The target is a Mor transcription activator family protein from Chromatiaceae.

Target sequence: MPKDFDTLVALHTQITRIVREATGLHEQLALPVAEAICAELQHAFGGAEIYIPAPSRTERNQAILDDWHGGRPIPAICRKHGIARATVYRLLGARGKL

Starting binder sequence: MLSKREFIRILEREERALERAKSPEEARRVARRVLRAGSEYIAGQSGDEAKMLAAAFRAFGKLLRRKGAEHARYALITIIMLLKQ

Structure prediction before any mutation:
Amino acid sequence: MPKDFDTLVALHTQITRIVREATGLHEQLALPVAEAICAELQHAFGGAEIYIPAPSRTERNQAILDDWHGGRPIPAICRKHGIARATVYRLLGARGKL
Amino acid sequence: MLSKREFIRILEREERALERAKSPEEARRVARRVLRAGSEYIAGQSGDEAKMLAAAFRAFGKLLRRKGAEHARYALITIIMLLKQ
């Protein structure tokens, strides 16, 4: 069990949205794929913090990563920081994260 | 040594091959190529990126075995999208 239920929910939401964007699938069809990816990430990282992407050198990028590590859903992160989902994915992907 | 751009091209080719696979055996052969390419690319990576990719490819393999080629293909498309960002 992850240390924080909200963090687990945020991770599943995040991965589900990524799968839907990548595949064009309805959420229900995307869920088995997202659950498999999430389960393997939890196994690999112990369900704890996910590392901050390496290219972040700005306070904005750090604040985005802090929100994500705290379990905030990507749509909420996008609204809070005024950025597109692709920007969040690039920040997460630059450090080998989803 | 596999560059990121070359790796993405390989995965895109294998995604199309997985879509066209006509049997479970053919899909397994595609998956072995995907996993071999993933291992080669990951060997040149370090830290959390390597761990994340390894986890994603493990999910790909499990989806093939448990759900079939279509679900595995969706995982592969997701991996490709993440690599392109």

All structures and changes in binding described here are computed predictions, not experimental observations.

The first design combines E49L and L63Y in the binder and is expected to reduce affinity greatly. In the starting binder, which serves as the template, Leu63 of helix 3 rests against target Val33 and Ala36, while Glu49 makes no lasting contact. The variant cannot be placed reliably on the target. Tyrosine may be too bulky at position 63, although the two substitutions are not separated.

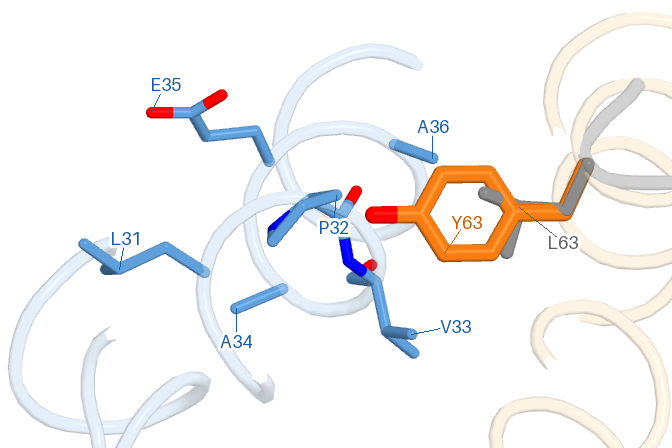
L63Y overlaid on the template's pose near target Val33 and Ala36, with the old side chain gray, the new one orange and target residues blue. Only one of the repeated predictions is pictured each time, with dashes for its possible hydrogen bonds; a bond that most other predictions lack is treated as absent in the text.

A59L alone is also expected to reduce affinity sharply. Binder Ala59, in helix 3, sits against target Ala36 and Ile37, and with leucine there the complex has no well-defined arrangement. The helices probably approach so closely that a methyl group fits where a larger hydrophobic side chain does not.

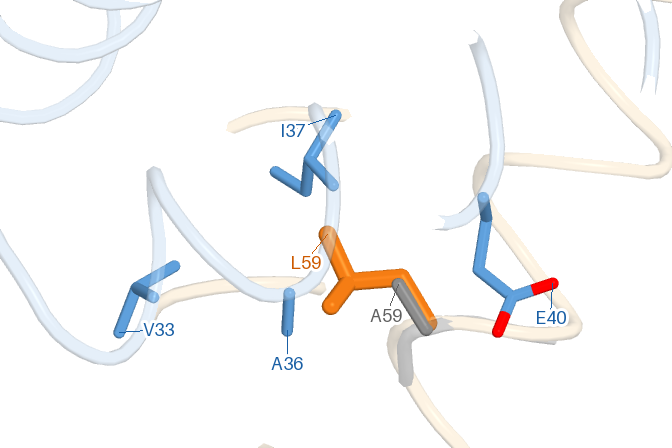
A59L overlaid on the template's pose, beside target Ala36 and Ile37.

Pairing A59L with K62R gives another large predicted reduction in affinity. Binder Lys62 lies against target Glu40 and forms a salt bridge with it. Arginine keeps the positive charge, but no dependable binding mode emerges, and A59L is enough to account for the loss.

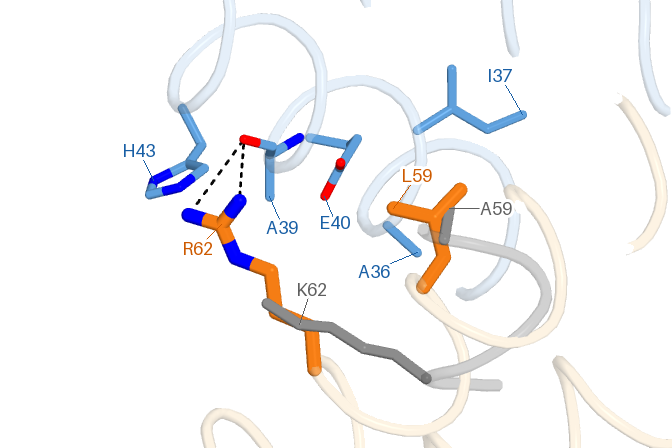
A59L and K62R with target Ala36, Ile37 and Glu40.

With T78W and Q85A, affinity is expected to fall steeply. Binder Thr78, in helix 4, contacts target Val19 and Ile37, whereas the binder's terminal Gln85 has no stable partner. The variant's position on the target is uncertain. Although these target residues are hydrophobic, the space beside them may be too small for an indole ring.

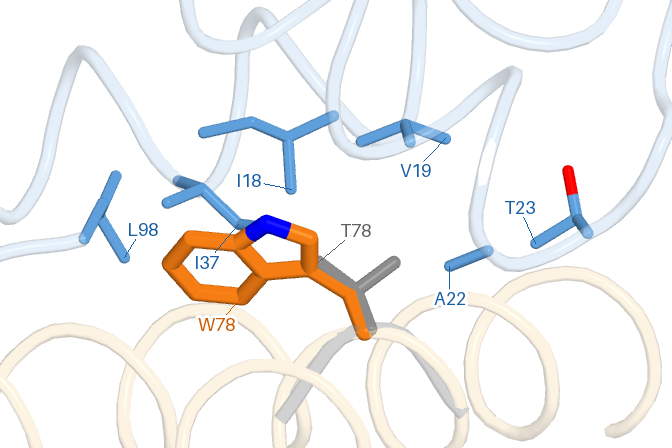
T78W superposed on the template's pose, near target Val19 and Ile37.

K62R on its own is expected to enhance affinity. Binder Arg62 retains the salt bridge to target Glu40, though it loses the lysine's packing against that residue, and binder His71 draws away from target Val33. The guanidinium group may pair more favorably with the carboxylate, but the contacts do not clearly explain the gain. This design becomes the template.

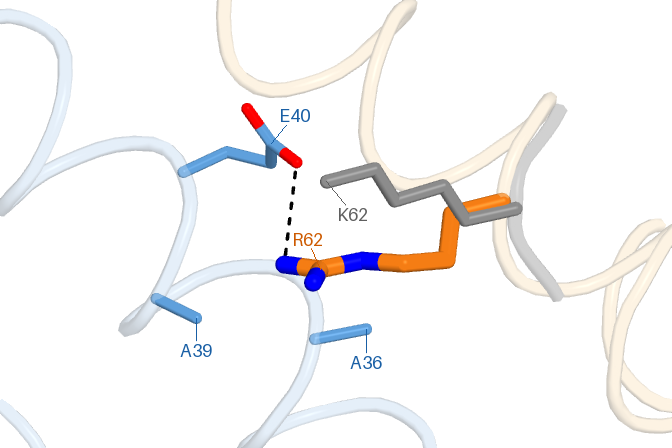
K62R with target Ala36, Ala39 and Glu40.

K51D together with K67R is expected to leave affinity about the same. Binder residue 51 lies against target Phe45 as either lysine or aspartate, suggesting that this contact depends little on charge. Binder Arg67 settles against target Pro32, which Lys67 only grazes. Neither substitution is kept from this design.

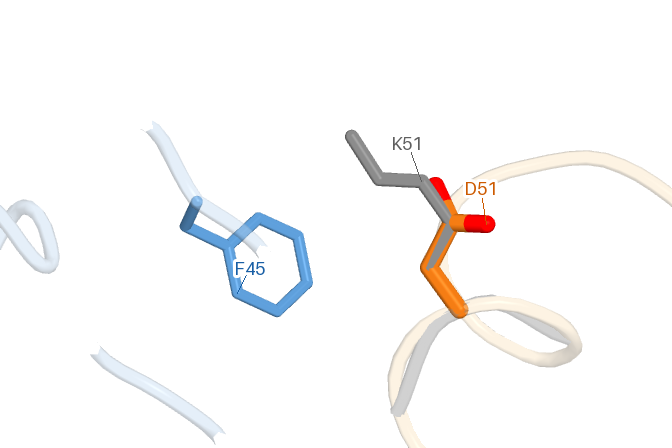
K51D beside target Phe45, with the template overlaid on the new pose.

The combination of K67R and M81R is expected to enhance affinity. Binder Arg67 again reaches target Pro32. In helix 4, binder Met81 contacts target Ile18, Glu21 and Ala22; arginine gives up Ile18, stays against Ala22 and donates a hydrogen bond to the backbone of Glu21. That bond is a plausible source of the gain, although neither substitution is tested alone. Both enter the template.

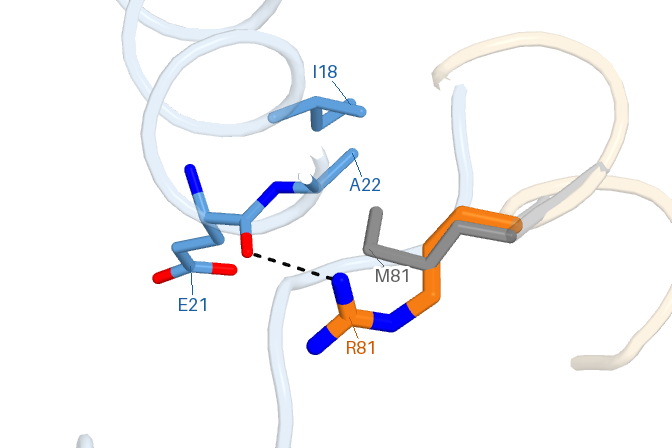
M81R with target Ile18, Glu21 and Ala22.

A design carrying L63M and L82I is expected to reduce affinity. Binder residue 63 still meets target Val33 and Ala36, binder residue 82 still meets target Ile18, and binder Arg62 even gains packing against target Glu40. The contacts thus leave the loss unexplained, though leucine's shape may fit better at one or both sites. The template is unchanged.

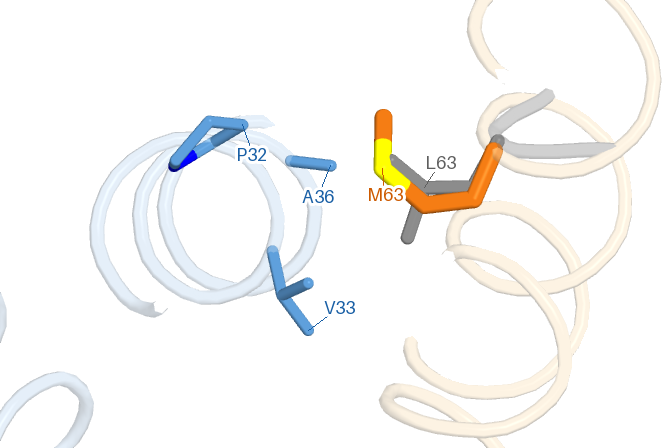
L63M near target Val33 and Ala36, with the template overlaid on the new pose.

R62Y has little effect on predicted affinity. In the template, binder Arg62 forms a salt bridge with target Glu40 and a hydrogen bond to the backbone of target Ala36. Tyrosine exchanges these for packing against Ala36, while binder Met52 picks up a contact with target Ile52. Nonpolar contact may therefore offset the lost polar bonds. Arginine is retained.

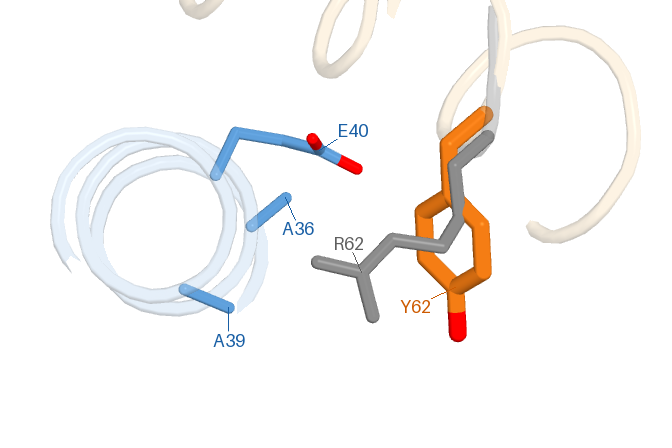
R62Y with target Ala36, Ala39 and Glu40.

Introducing V30I and Y74W is expected to enhance affinity. Binder Tyr74, in helix 4, lies against target Thr23, Leu25 and Val33, and tryptophan keeps these partners while extending to target Leu29. Binder residue 30, in helix 2, has no persistent target contact before or after. Fuller coverage of this mostly hydrophobic patch by the larger ring is the likely explanation, though an indirect effect of V30I is possible. Both substitutions are carried forward.

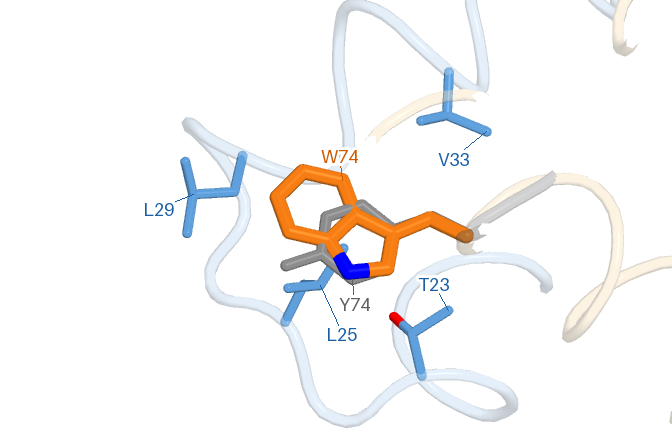
Y74W with target Thr23, Leu25, Leu29 and Val33.

W74L with L82M is expected to reduce affinity substantially. Binder Leu74 still touches target Thr23, Leu25 and Val33 but no longer reaches Leu29, and binder Met82 only brushes target Ile18, against which Leu82 rests. Hydrophobic contact thins at both sites, so either substitution may contribute, and neither is adopted.

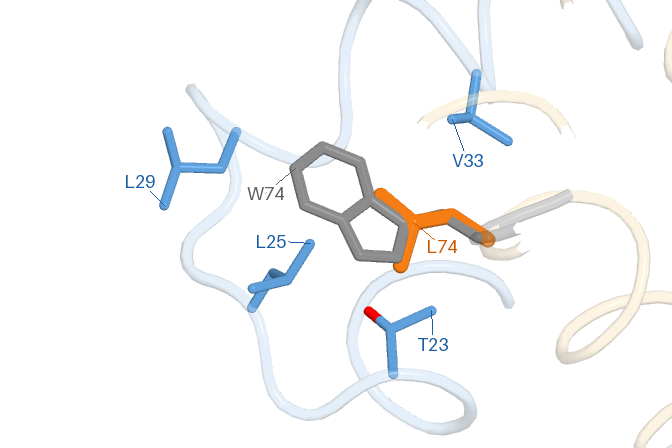
W74L with target Thr23, Leu25, Leu29 and Val33.

For A59V and L63I, the prediction is a large reduction in affinity. Binder Ala59 and Leu63 together cover target Val33, Ala36 and Ile37, and the variant finds no convincing fit. Both new side chains branch at the beta carbon, placing bulk near the backbone, which may crowd the facing helix and is generally less favorable within a helix.

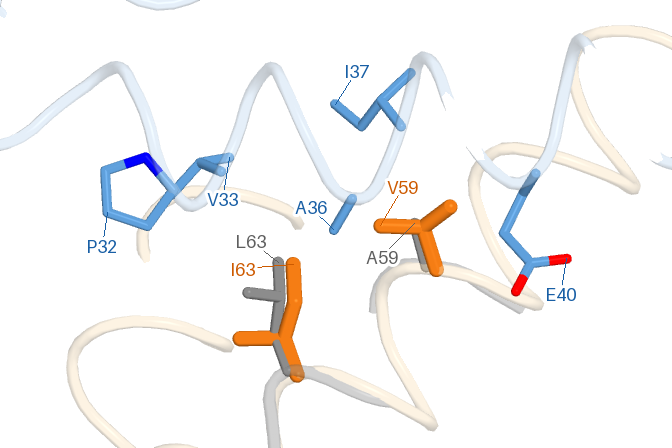
A59V and L63I overlaid on the template's pose, near target Val33, Ala36 and Ile37.

A59W and T78W together are expected to reduce affinity severely. In the template, binder Ala59 faces target Ala36 and Ile37, and binder Thr78 faces target Val19. No reliable complex is obtained with the tryptophans, in keeping with the earlier indications that these positions have little spare room.

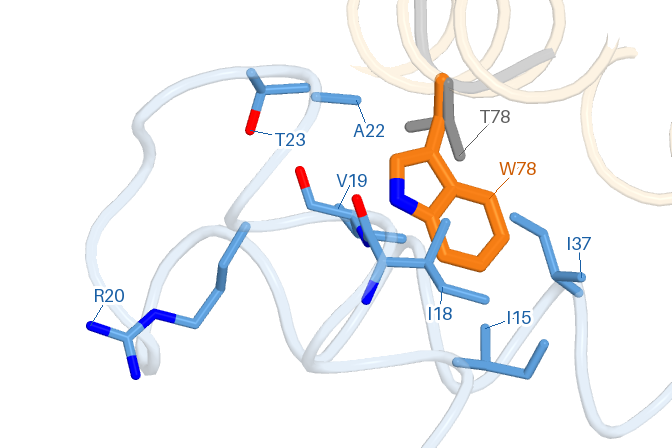
T78W superposed on the template's pose, among target Ile18, Val19, Ala22 and Ile37.

Affinity is expected to drop sharply with M52A and L63Y. Binder Met52 lies against target Leu41 and Phe45, and binder Leu63 against target Val33 and Ala36; the variant's contacts cannot be assigned with confidence. Alanine would remove hydrophobic surface, while tyrosine may add too much bulk. Both designs containing L63Y fare poorly, but neither isolates it.

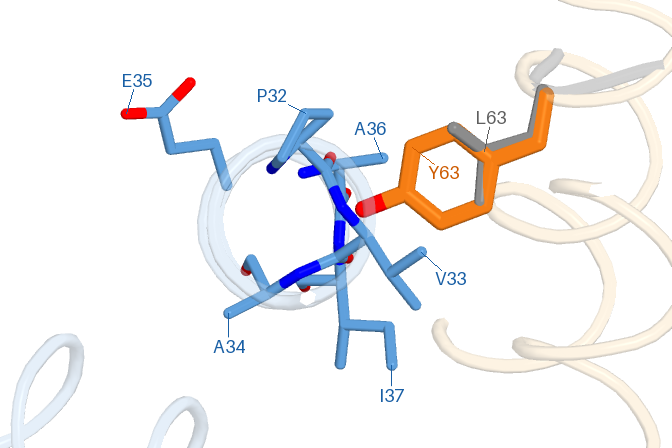
L63Y overlaid on the template's pose, near target Val33, Ala36 and Ile37.

The binder substitution E40R is expected to leave affinity essentially unchanged. This helix 2 position, distinct from the target's Glu40, makes no sustained contact with the target as either glutamate or arginine, which probably explains why reversing its charge matters little. The template keeps glutamate.

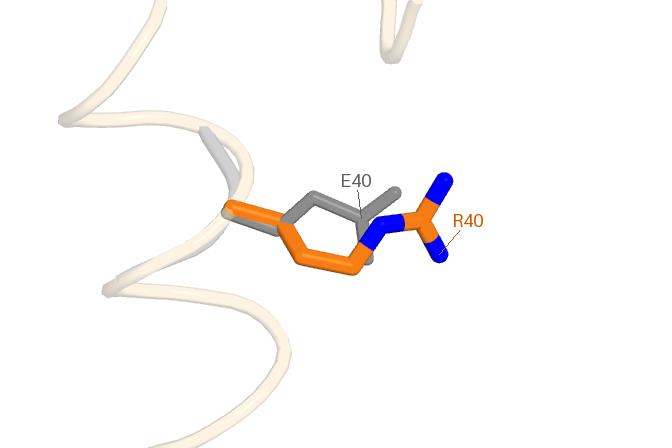
Binder E40R, with the template overlaid on the new pose and no target residue near enough to draw.

R67P combined with T78I is expected to reduce affinity greatly. Binder Arg67 contacts target Pro32 and binder Thr78 contacts target Val19, but the variant has no clear docking position. Proline lacks a backbone amide hydrogen and may distort helix 3, while isoleucine may overfill the threonine's site. Their effects cannot be told apart.

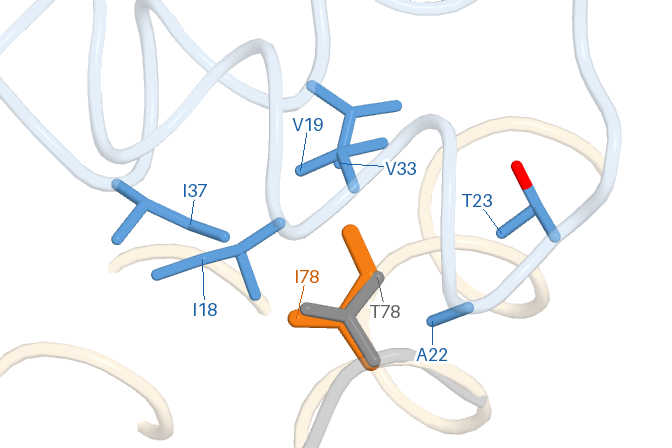
T78I superposed on the template's pose, near target Val19, Ala22 and Ile37.

A55R and L63K bring a steep reduction in expected affinity. Binder Ala55 nestles against target Glu40 and Leu41, and binder Leu63 against target Val33 and Ala36. Arginine could in principle pair with that glutamate, yet no trustworthy complex results. Long, charged side chains are probably hard to bury at one or both positions.

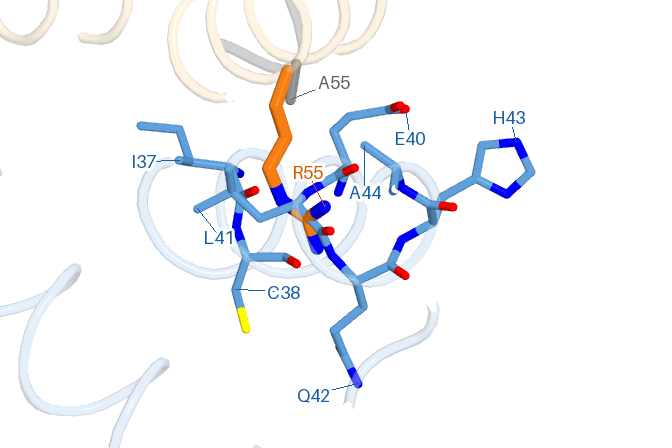
A55R overlaid on the template's pose, beside target Glu40, Leu41 and Ala44.

The design with L63E and H71S is expected to reduce affinity by a wide margin. Binder His71 only skims target Pro32 and Val33, whereas binder Leu63 sits firmly against target Val33 and Ala36. The variant's binding mode is unresolved. A carboxylate on this nonpolar surface seems the likelier cause, although H71S may contribute.

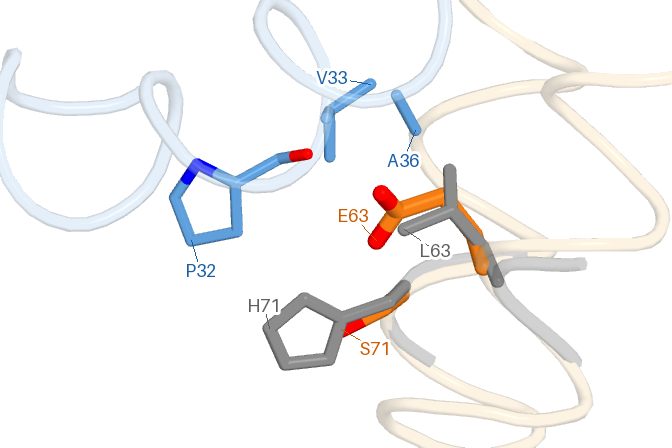
L63E and H71S overlaid on the template's pose, with target Pro32, Val33 and Ala36.

R58E with A75H is expected to reduce affinity strongly. Binder Arg58 lies along target Glu40 and forms a salt bridge with it, while binder Ala75 makes only glancing contact with target Val33. The variant cannot be positioned with confidence. Glutamate would set like charges side by side, and histidine may crowd the interface, so either could be responsible.

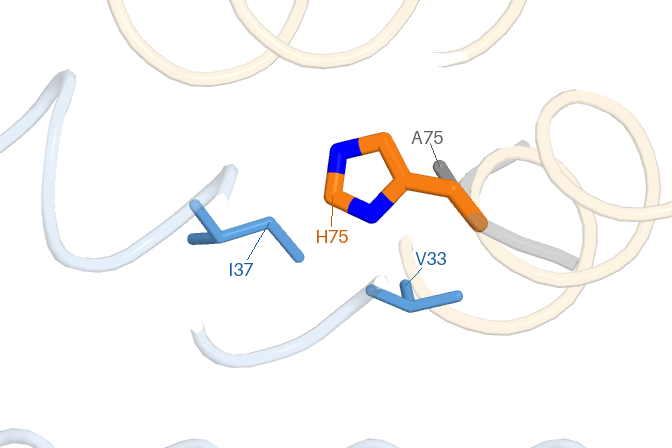
A75H superposed on the template's pose, near target Val33 and Ile37.

The best design overall carries V30I, K62R, K67R, Y74W and M81R. Its interface is modelled with confidence, and together these substitutions are expected to enhance affinity greatly over the starting binder.

Final binder sequence: MLSKREFIRILEREERALERAKSPEEARRIARRVLRAGSEYIAGQSGDEAKMLAAAFRAFGRLLRRRGAEHARWALITIIRLLKQ

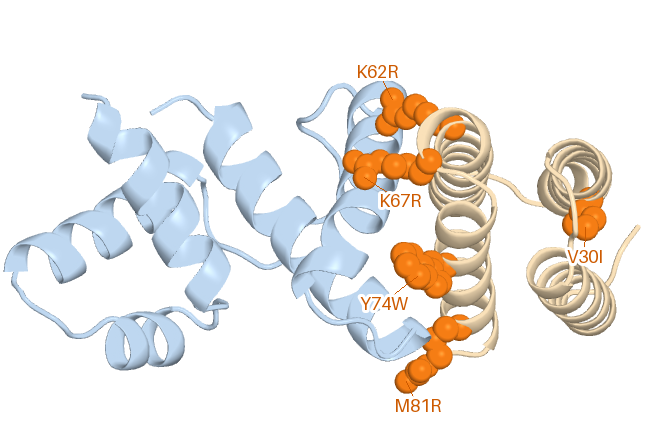
The final complex, with the target pale blue, the binder pale orange and side chains that differ from the start shown as orange spheres.

The predictions favor a binder whose helices 3 and 4 fit closely against the target's largely hydrophobic helical surface. At the center they favor small binder residues: Ala59 against target Ala36 and Ile37, Ala55 against target Glu40 and Leu41, and Thr78 against target Val19. Only the preference at position 59 is supported by a single substitution. Around these, larger hydrophobic binder residues are favored: Met52 on target Leu41 and Phe45, Leu63 on target Val33 and Ala36, Leu82 on target Ile18, and Trp74 across target Thr23, Leu25, Leu29 and Val33.

Arginines complete the favored interface. Binder Arg58 and Arg62 pair with target Glu40, although tyrosine does about as well at position 62. Binder Arg67 rests on target Pro32, and binder Arg81 bonds to the backbone of target Glu21. The predictions disfavor designs that enlarge binder positions 55, 59 or 78 or replace Leu63. On the evidence of paired substitutions, they also argue against shrinking binder Met52 or Trp74, replacing Leu82, enlarging Ala75, reversing the charge of Arg58 or placing proline at position 67.